# Mutating a minibinder against a Microbacterium cupin

The target was a cupin type-2 domain-containing protein from an unclassified Microbacterium.

Target sequence: MTTDSSRLIAAGTRDLEEQNPFREGRIAPAKAMDGPGFKLRHLAFDAGVVMREHSAPVPLLLHVASGRVLLRIDDAEHELLPGAVFYIAPKVPHEVEASEPSRLLLTLIG

Starting binder sequence: MMTEEERREQRRLMRKLRRLIRRMKRIGDKTEEQKEEKKEIKQDIIYILLLLDDVQDFGPMGKPDKLYIKFKDGEIEIV

A model of the two together, with the target as the first chain:
Amino acid sequence: MTTDSSRLIAAGTRDLEEQNPFREGRIAPAKAMDGPGFKLRHLAFDAGVVMREHSAPVPLLLHVASGRVLLRIDDAEHELLPGAVFYIAPKVPHEVEASEPSRLLLTLIG
Amino acid sequence: MMTEEERREQRRLMRKLRRLIRRMKRIGDKTEEQKEEKKEIKQDIIYILLLLDDVQDFGPMGKPDKLYIKFKDGEIEIV
Repeated sequence: MTTDSSRLIAAGTRDLEEQNPFREGRIAPAKAMDGPGFKLRHLAFDAGVVMREHSAPVPLLLHVASGRVLLRIDDAEHELLPGAVFYIAPKVPHEVEASEPSRLLLTLIG
Repeated sequence: MMTEEERREQRRLMRKLRRLIRRMKRIGDKTEEQKEEKKEIKQDIIYILLLLDDVQDFGPMGKPDKLYIKFKDGEIEIV
């Protein structure tokens, strides 16, 4: 389909908000981009919503674009604020809780 | 705009999701082995939800112990 050498996915958080509105009491996933060797996903968490324990079969980078989340992984808890970047190895179980409305960008590698 | 290959992959993912849901419904929740198998299937379902284009939202997860998945054309509840 696309032959683009580059693509603007979102210029800032206002674009993210327009592209993927929050859904009450839910997690709203959106495909930001599928590219060579990666998949970028945008998750919009309503306040208090928990993405219960799961894992991915590929390495991933978790970026917090807005809000505040608690990442529970390896028997530890991390508070992640906007600008945070967190690496998770394949098959490592983790859980994400949004303490306020939050937007995550997940890069699934491979 | 999705390519033909991407559309085929989406169909394969949806079929896998449906198979996992059917298996979840067949498994009881009386033994520890059954509960563990359902937990593993739910983890696999969550990953697929990140890959499917037609998912609008999902949750709540945990309490009650149910998962709701809303698609563009309908909704599925998993117990």

Every structure and every effect on binding described here was predicted by computer, not measured.

1. Logged G59A/G62K. Predicted affinity for the target: much worse. Binder Gly59, in the first strand, had grazed target Arg26, and Gly62, in the following loop, had grazed target Arg52. Neither replacement found a steady partner. The binder shifted, and although its Leu50 gained contact with target Arg41, its Lys39 lost a salt bridge to target Glu53. The starting design remained the template.

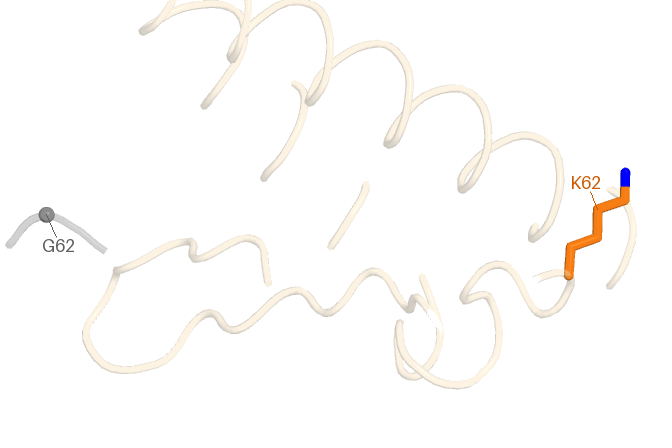
G62K with the old binder laid onto the new pose and no target residue near enough to draw; close-ups show old side chains in gray, new ones in orange and target residues in blue. Here and below, any dashes link polar atoms that lie close in one sampled model; only those that persist from model to model count as bonds in the text.

2. Looked at G59Q/P60E. Predicted call: enhances binding. Gln59 lay against target Arg26, which glycine had only brushed, and hydrogen-bonded to the backbone of target Val50. Glu60 rested on target Arg52 and bonded to its backbone, where proline had had no steady partner. Elsewhere, binder Tyr47 reached target Leu108 and binder Gln56 reached target Arg23, while binder Ile46 left target Met51 and His54. Longer polar side chains probably helped this strand reach the target, though either mutation could have mattered more. This mutant became the template.

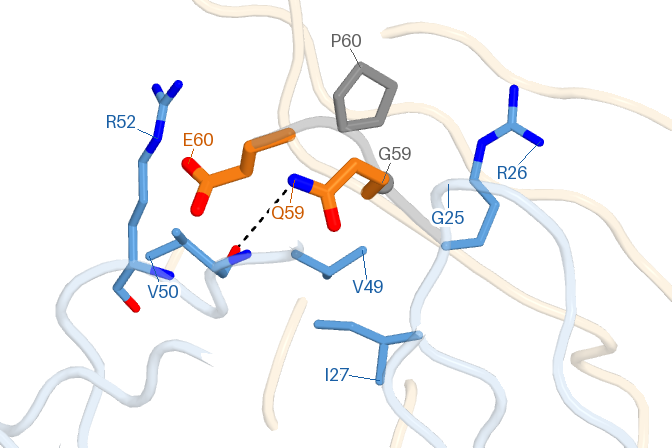
G59Q/P60E with target Arg26, Val50, Arg52 and their neighbors.

3. According to the structural model, G28P/Q43E decreased binding to the target. Binder position 28, in a loop, had no steady target contact before or after. Gln43, in the second helix, had lightly touched target Glu53 and His54, whereas Glu43 formed a salt bridge with target Arg52 in a different binding pose. Proline may have strained the loop, but the pair could not be separated. The template was kept.

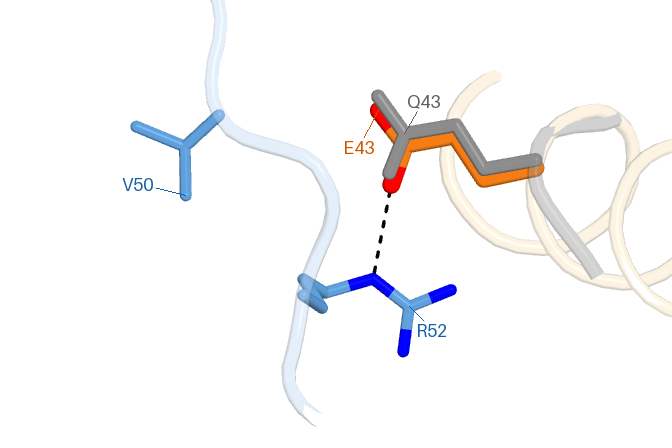
Q43E with target Val50 and Arg52, the old binder laid onto the new pose.

4. Following L50F/D53V, the complex showed severely impaired binding in the prediction. Binder Leu50, in the second helix, had nestled against target Leu43 and Met51, with a backbone hydrogen bond to target Arg41. Binder Asp53, in the next loop, had formed a salt bridge with target Lys31. The mutant could not be placed reliably, so its contacts were unknown. Valine cannot pair with a charge, and phenylalanine may have fitted the leucine's site poorly. Both were dropped.

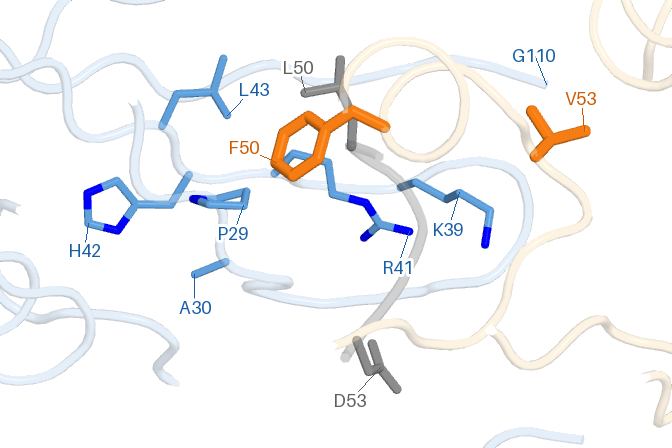
L50F/D53V with target residues including Pro29, Lys39, Arg41 and Leu43.

5. Logged D53S/F58M. Predicted affinity: sharply reduced, with no dependable binding arrangement. Serine removed the charge that had paired with target Lys31. Binder Phe58, in the first strand, had lain against target Ile27, Pro29 and Met51 while making a backbone-to-backbone hydrogen bond with Ile27. Methionine is also hydrophobic, but a flexible chain may cover that patch less well than a flat ring. The template stood.

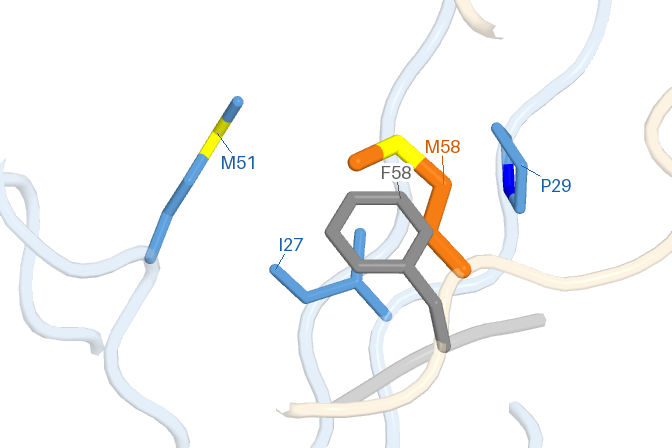
F58M with target Ile27, Pro29 and Met51.

6. Looked at L50I/D57Q. Predicted call: greatly reduces binding. Binder Asp57, in the first strand, had sat against target Arg23, Arg26 and Ala28, so glutamine took a negative charge away from an arginine-rich surface. Isoleucine kept the size of Leu50 but branches closer to the backbone, which may have spoiled the fit against target Leu43 and Met51. The model could not settle on a placement, and neither mutation was kept.

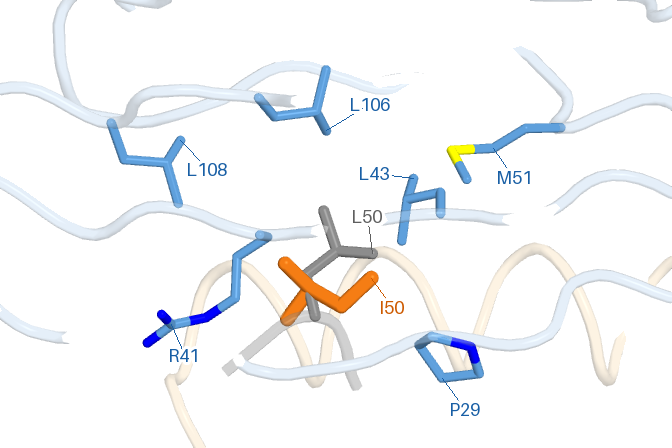
L50I with target residues including Arg41, Leu43, Met51 and Leu106.

7. In the structural model, L50A/Q56W decreased binding drastically. Alanine removed most of the side chain that had met target Leu43 and Met51, while tryptophan put a bulky ring where binder Gln56, in the first strand, had touched target Arg23. No trustworthy complex emerged, and the template was unchanged. Larger, reshaped and smaller replacements for Leu50 had all fared badly, suggesting a shape-sensitive site, although each came with a second mutation.

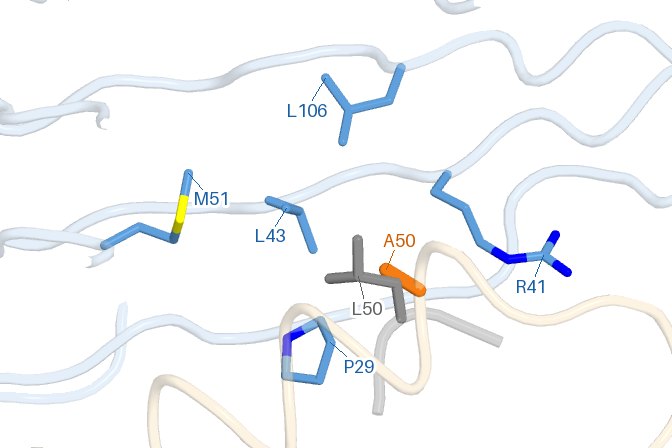
L50A with target Pro29, Arg41, Leu43, Met51 and Leu106.

8. After D53E/F58Y, predicted binding was heavily impaired, and the binder's position was uncertain. Both mutations were conservative. Glutamate kept the charge that had paired with target Lys31 but lengthened the side chain, and tyrosine added a hydroxyl to the ring resting on target Ile27, Pro29 and Met51. Either the salt bridge needed aspartate's reach or the hydrophobic patch needed a plain phenyl ring, perhaps both. The mutant was discarded.

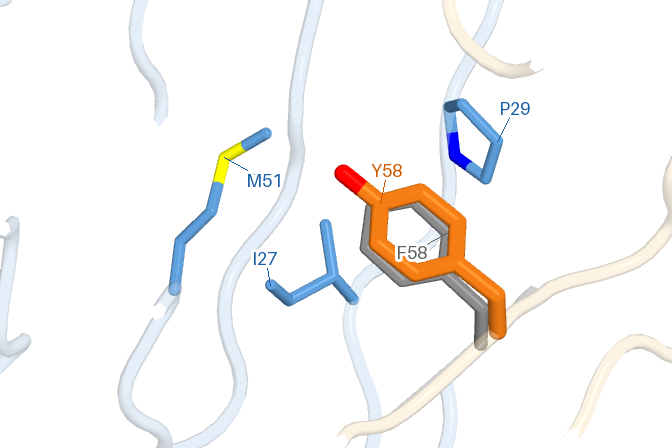
F58Y with target Ile27, Pro29 and Met51.

9. Logged Q56L/D57P. Expected affinity for the target: far lower. Leucine replaced the polar side chain beside target Arg23, and proline removed the acid beside target Arg23 and Arg26. Proline also lacks a backbone NH and suits strands poorly, so it may have distorted the segment through which binder Phe58 bonded to target Ile27. No reliable pose was available to check this, and the template stayed.

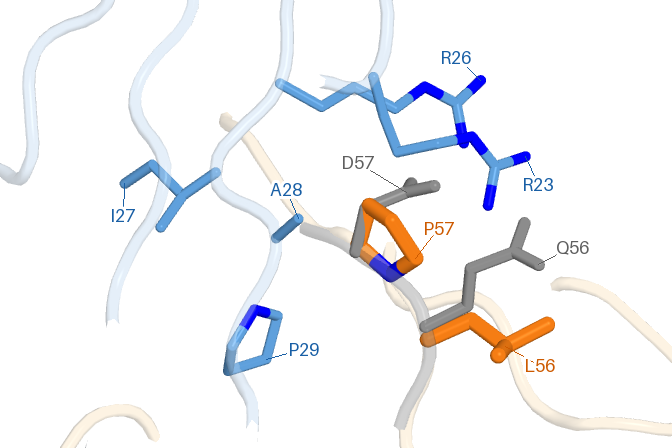
Q56L/D57P with target Arg23, Arg26, Ile27, Ala28 and Pro29.

10. Looked at Q43E/D65N. Predicted call: strengthens binding. Glu43 hydrogen-bonded to target Ser55, replacing glutamine's glancing contact with target Glu53 and His54, and binder Tyr47 gained contact with target Val58. In a binder loop, Asp65 had formed a salt bridge with target Arg52, which Asn65 only skimmed. Binder Glu60 also lost its bond to the Arg52 backbone. The gains along the helix apparently outweighed these losses. Q43E had also appeared in mutant 3, so its effect seemed to depend on, or be masked by, the accompanying mutation. Both mutations joined the template.

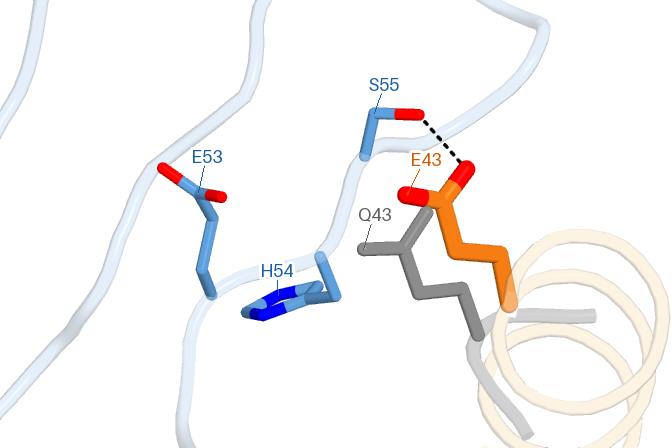
Q43E with target Glu53, His54 and Ser55.

11. According to the model, Y47N/D57E left binding about the same. Binder Tyr47, in the second helix, had spread across target Ala56, Pro57, Val58 and Leu108. Asn47 kept only Pro57 but added a hydrogen bond to the backbone of target Ser55, against which binder Glu43 now also rested. Glu57 lost target Ala28 yet preserved aspartate's contact with target Arg23 and its salt bridge to Arg26. The new bond may have offset the lost packing, and the template was retained.

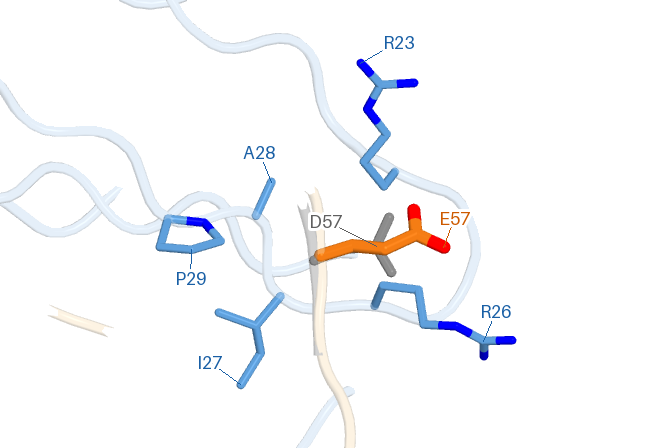
D57E with target Arg23, Arg26, Ile27, Ala28 and Pro29.

12. Following Q56E/G62P, the modelled complex showed impaired binding. Glu56 kept glutamine's contact with target Arg23 and added a salt bridge, while position 62 had no steady partner either way. However, the binder shifted and lost the links from its Glu43 to target Ser55, Tyr47 to target Val58, and Gln59 to target Val50. Proline may have restricted a loop that needed glycine's freedom, though Glu56 could also have contributed. Neither was carried forward.

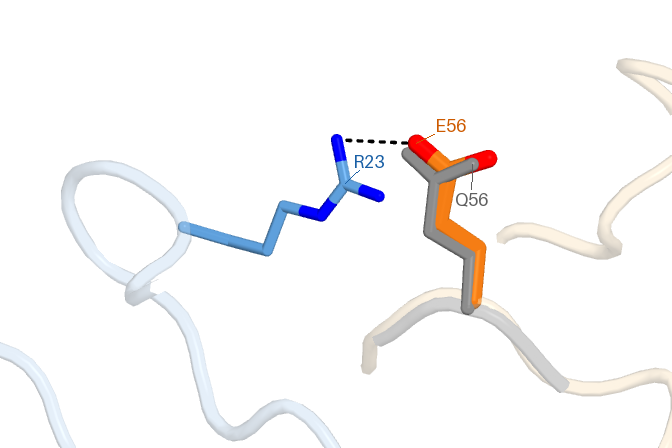
Q56E with target Arg23.

13. Logged K63E/V79L. Predicted affinity: much weaker. Neither binder position, one in a loop and the other at the C-terminus, touched the target steadily before or after mutation, yet the binder adopted a different pose. The contacts did not explain the loss. The template stayed as it was.

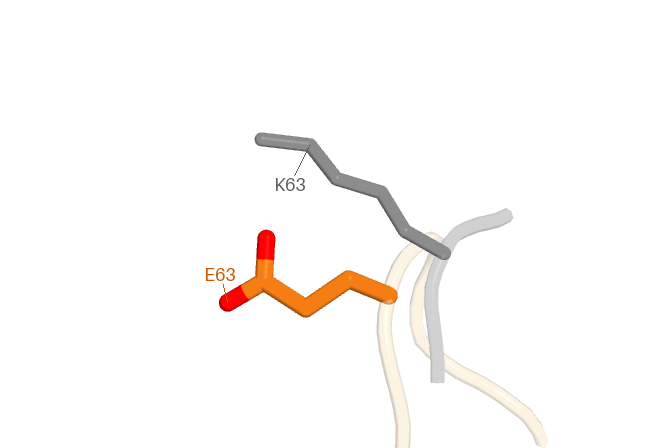
K63E with the old binder laid onto the new pose and no target residue near enough to draw.

14. Looked at Y47F/Q56S. Predicted call: reduces binding. In a different pose, Phe47 lay against target Met51 and His54, away from tyrosine's site on Ala56, Pro57, Val58 and Leu108. Ser56 gave up glutamine's contact with target Arg23 and made a backbone hydrogen bond with target Lys31. Tyrosine and asparagine both carry a polar group, so position 47 may benefit from one, but the shorter serine could equally have been responsible. The mutant was set aside.

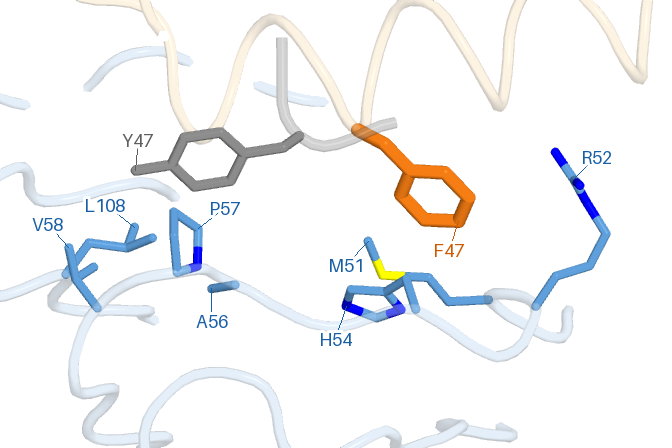
Y47F with target residues including Met51, His54, Ala56, Pro57, Val58 and Leu108.

15. The structural model indicated that M1F/E6I strongly decreased binding. Binder Met1 had only brushed the target's own Met1, and binder Glu6, in the first helix, had sat near the like charge of target Asp34. Removing that apparent repulsion looked helpful, but neither hydrophobic replacement found a steady contact and the pose changed. These small local differences offered no clear explanation, and the template was kept.

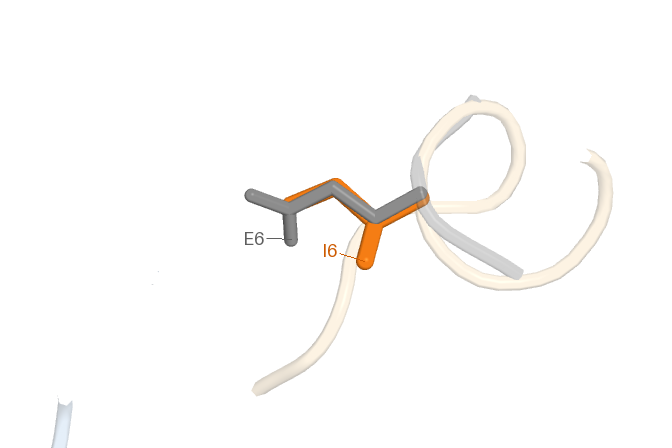
E6I with the old binder laid onto the new pose and no target residue near enough to draw.

16. With E43N/V55M, predicted binding was badly impaired, and no convincing pose was found. Binder Glu43 had hydrogen-bonded to target Ser55, which the shorter, neutral asparagine may have been unable to do. Binder Val55, in the loop before the first strand, had rested on target Pro29, where methionine may have been too long. Neither mutation was adopted.

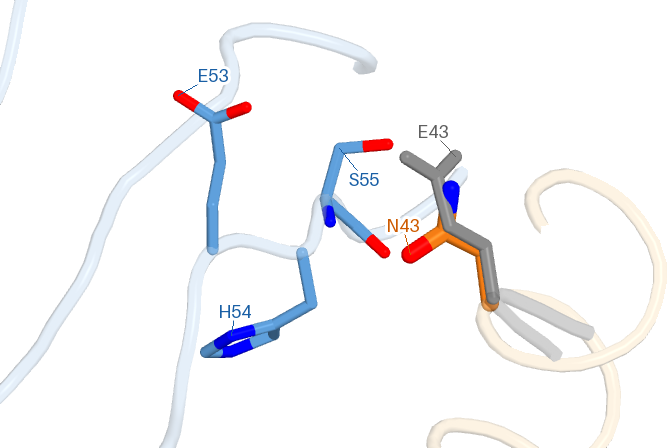
E43N with target Glu53, His54 and Ser55, the mutant laid onto the template's pose.

17. Logged D57S/F58W. Computed affinity for the target: far worse, with the binder's placement unresolved. Serine could not reproduce aspartate's salt bridge to target Arg26, and tryptophan may have been too large for phenylalanine's site on target Ile27, Pro29 and Met51. Glutamate was the only replacement at position 57 that appeared in a tolerated mutant, suggesting that the charge mattered. The template was unchanged.

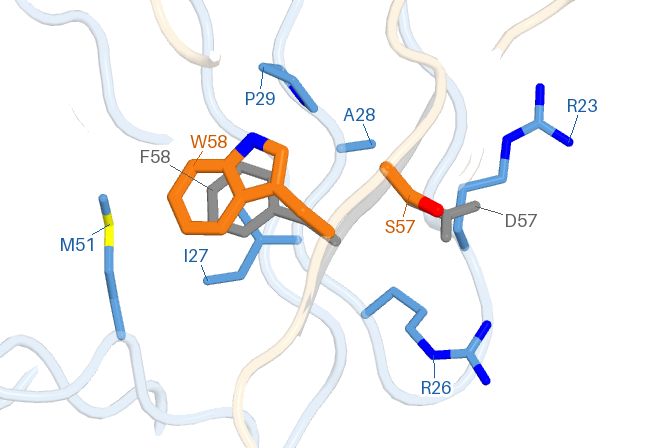
D57S/F58W with target residues including Arg23, Arg26, Ile27, Pro29 and Met51, the mutant laid onto the template's pose.

18. Looked at Q56E/F58M. Predicted call: greatly weakens binding. Met58 kept the backbone bond and side-chain contact with target Ile27 but lost phenylalanine's hold on target Pro29 and Met51. Binder Glu56 and Asp57 formed salt bridges with target Arg23, and binder Glu75 with target Arg26, though binder Lys70 came close to the like charge of Arg23. Binder Asp57 also left target Ala28, and Gln59 lost its bond to target Val50. Extra salt bridges apparently could not replace the lost fit, and the mutant was dropped.

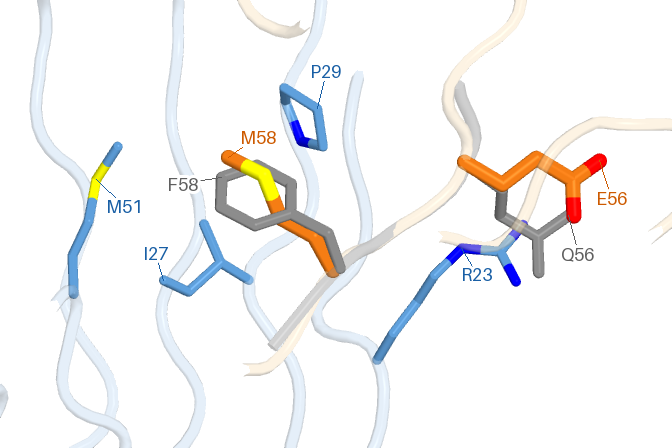
Q56E/F58M with target Arg23, Ile27, Pro29 and Met51.

19. According to the structural model, E43Q/L51Y decreased binding by a wide margin. Restored Gln43 lay against target Glu53 and His54 without the bond to Ser55. Binder Leu51, in the second helix, had touched target Lys39 and made a backbone hydrogen bond with target Arg41. Tyr51 kept Lys39 and reached target Leu108 but lost that bond. As the pose shifted, binder Tyr47 left target Val58 and Leu108, perhaps crowded out by the new ring, and binder Gln59 lost its bond to target Val50. The template stood.

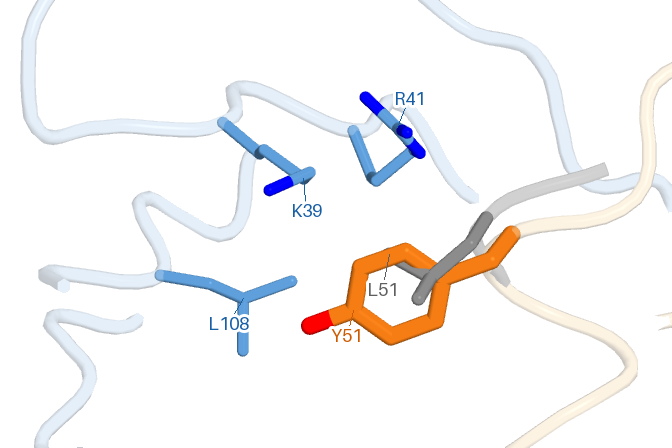
L51Y with target Lys39, Arg41 and Leu108.

The best design overall was mutant 10, carrying Q43E/G59Q/P60E/D65N. It was predicted to bind far better than the starting design, with a confidently modelled interface.

Final binder sequence: MMTEEERREQRRLMRKLRRLIRRMKRIGDKTEEQKEEKKEIKEDIIYILLLLDDVQDFQEMGKPNKLYIKFKDGEIEIV

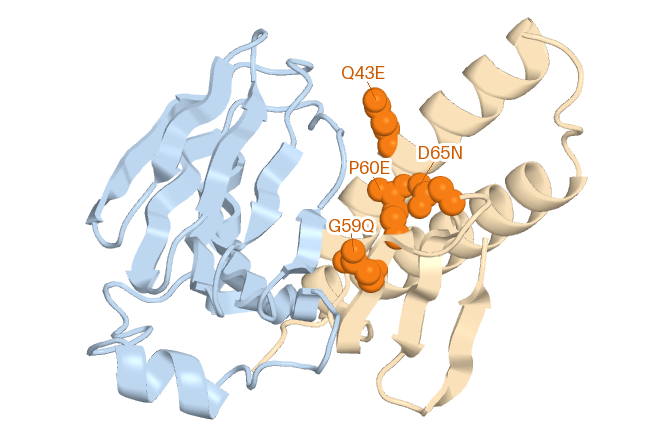
The final complex, with the target in pale blue, the binder in pale orange and the side chains that differ from the start as orange spheres.

Because mutations came in pairs, the preferences at individual positions remain inferences. The predictions favored a closely fitted hydrophobic center, with binder Leu50 against target Leu43 and Met51, and binder Phe58 against target Ile27, Pro29 and Met51. Binder Val55 and Leu51 flanked it, and backbone hydrogen bonds tied it to target Ile27 and Arg41.

Around that center, the predictions favored polar side chains on the binder: Asp53 for target Lys31, neutral Gln56 for target Arg23, and an acid at 57 for target Arg26. They also favored Gln59 reaching the backbone of target Val50, Glu60 beside target Arg52, and Glu43 bonding to target Ser55, the last alongside Asn65. Binder position 47 accepted either tyrosine lying across target Ala56 to Val58 and Leu108, or asparagine bonding to the Ser55 backbone.

The predictions argued against reshaping binder Leu50 or Phe58, replacing Asp53, neutralizing position 57, enlarging Leu51 or Val55, and substituting Gly62 or putting proline at 28 or 57. A new salt bridge did not by itself signal better predicted binding, and positions away from the interface were not automatically safe to change.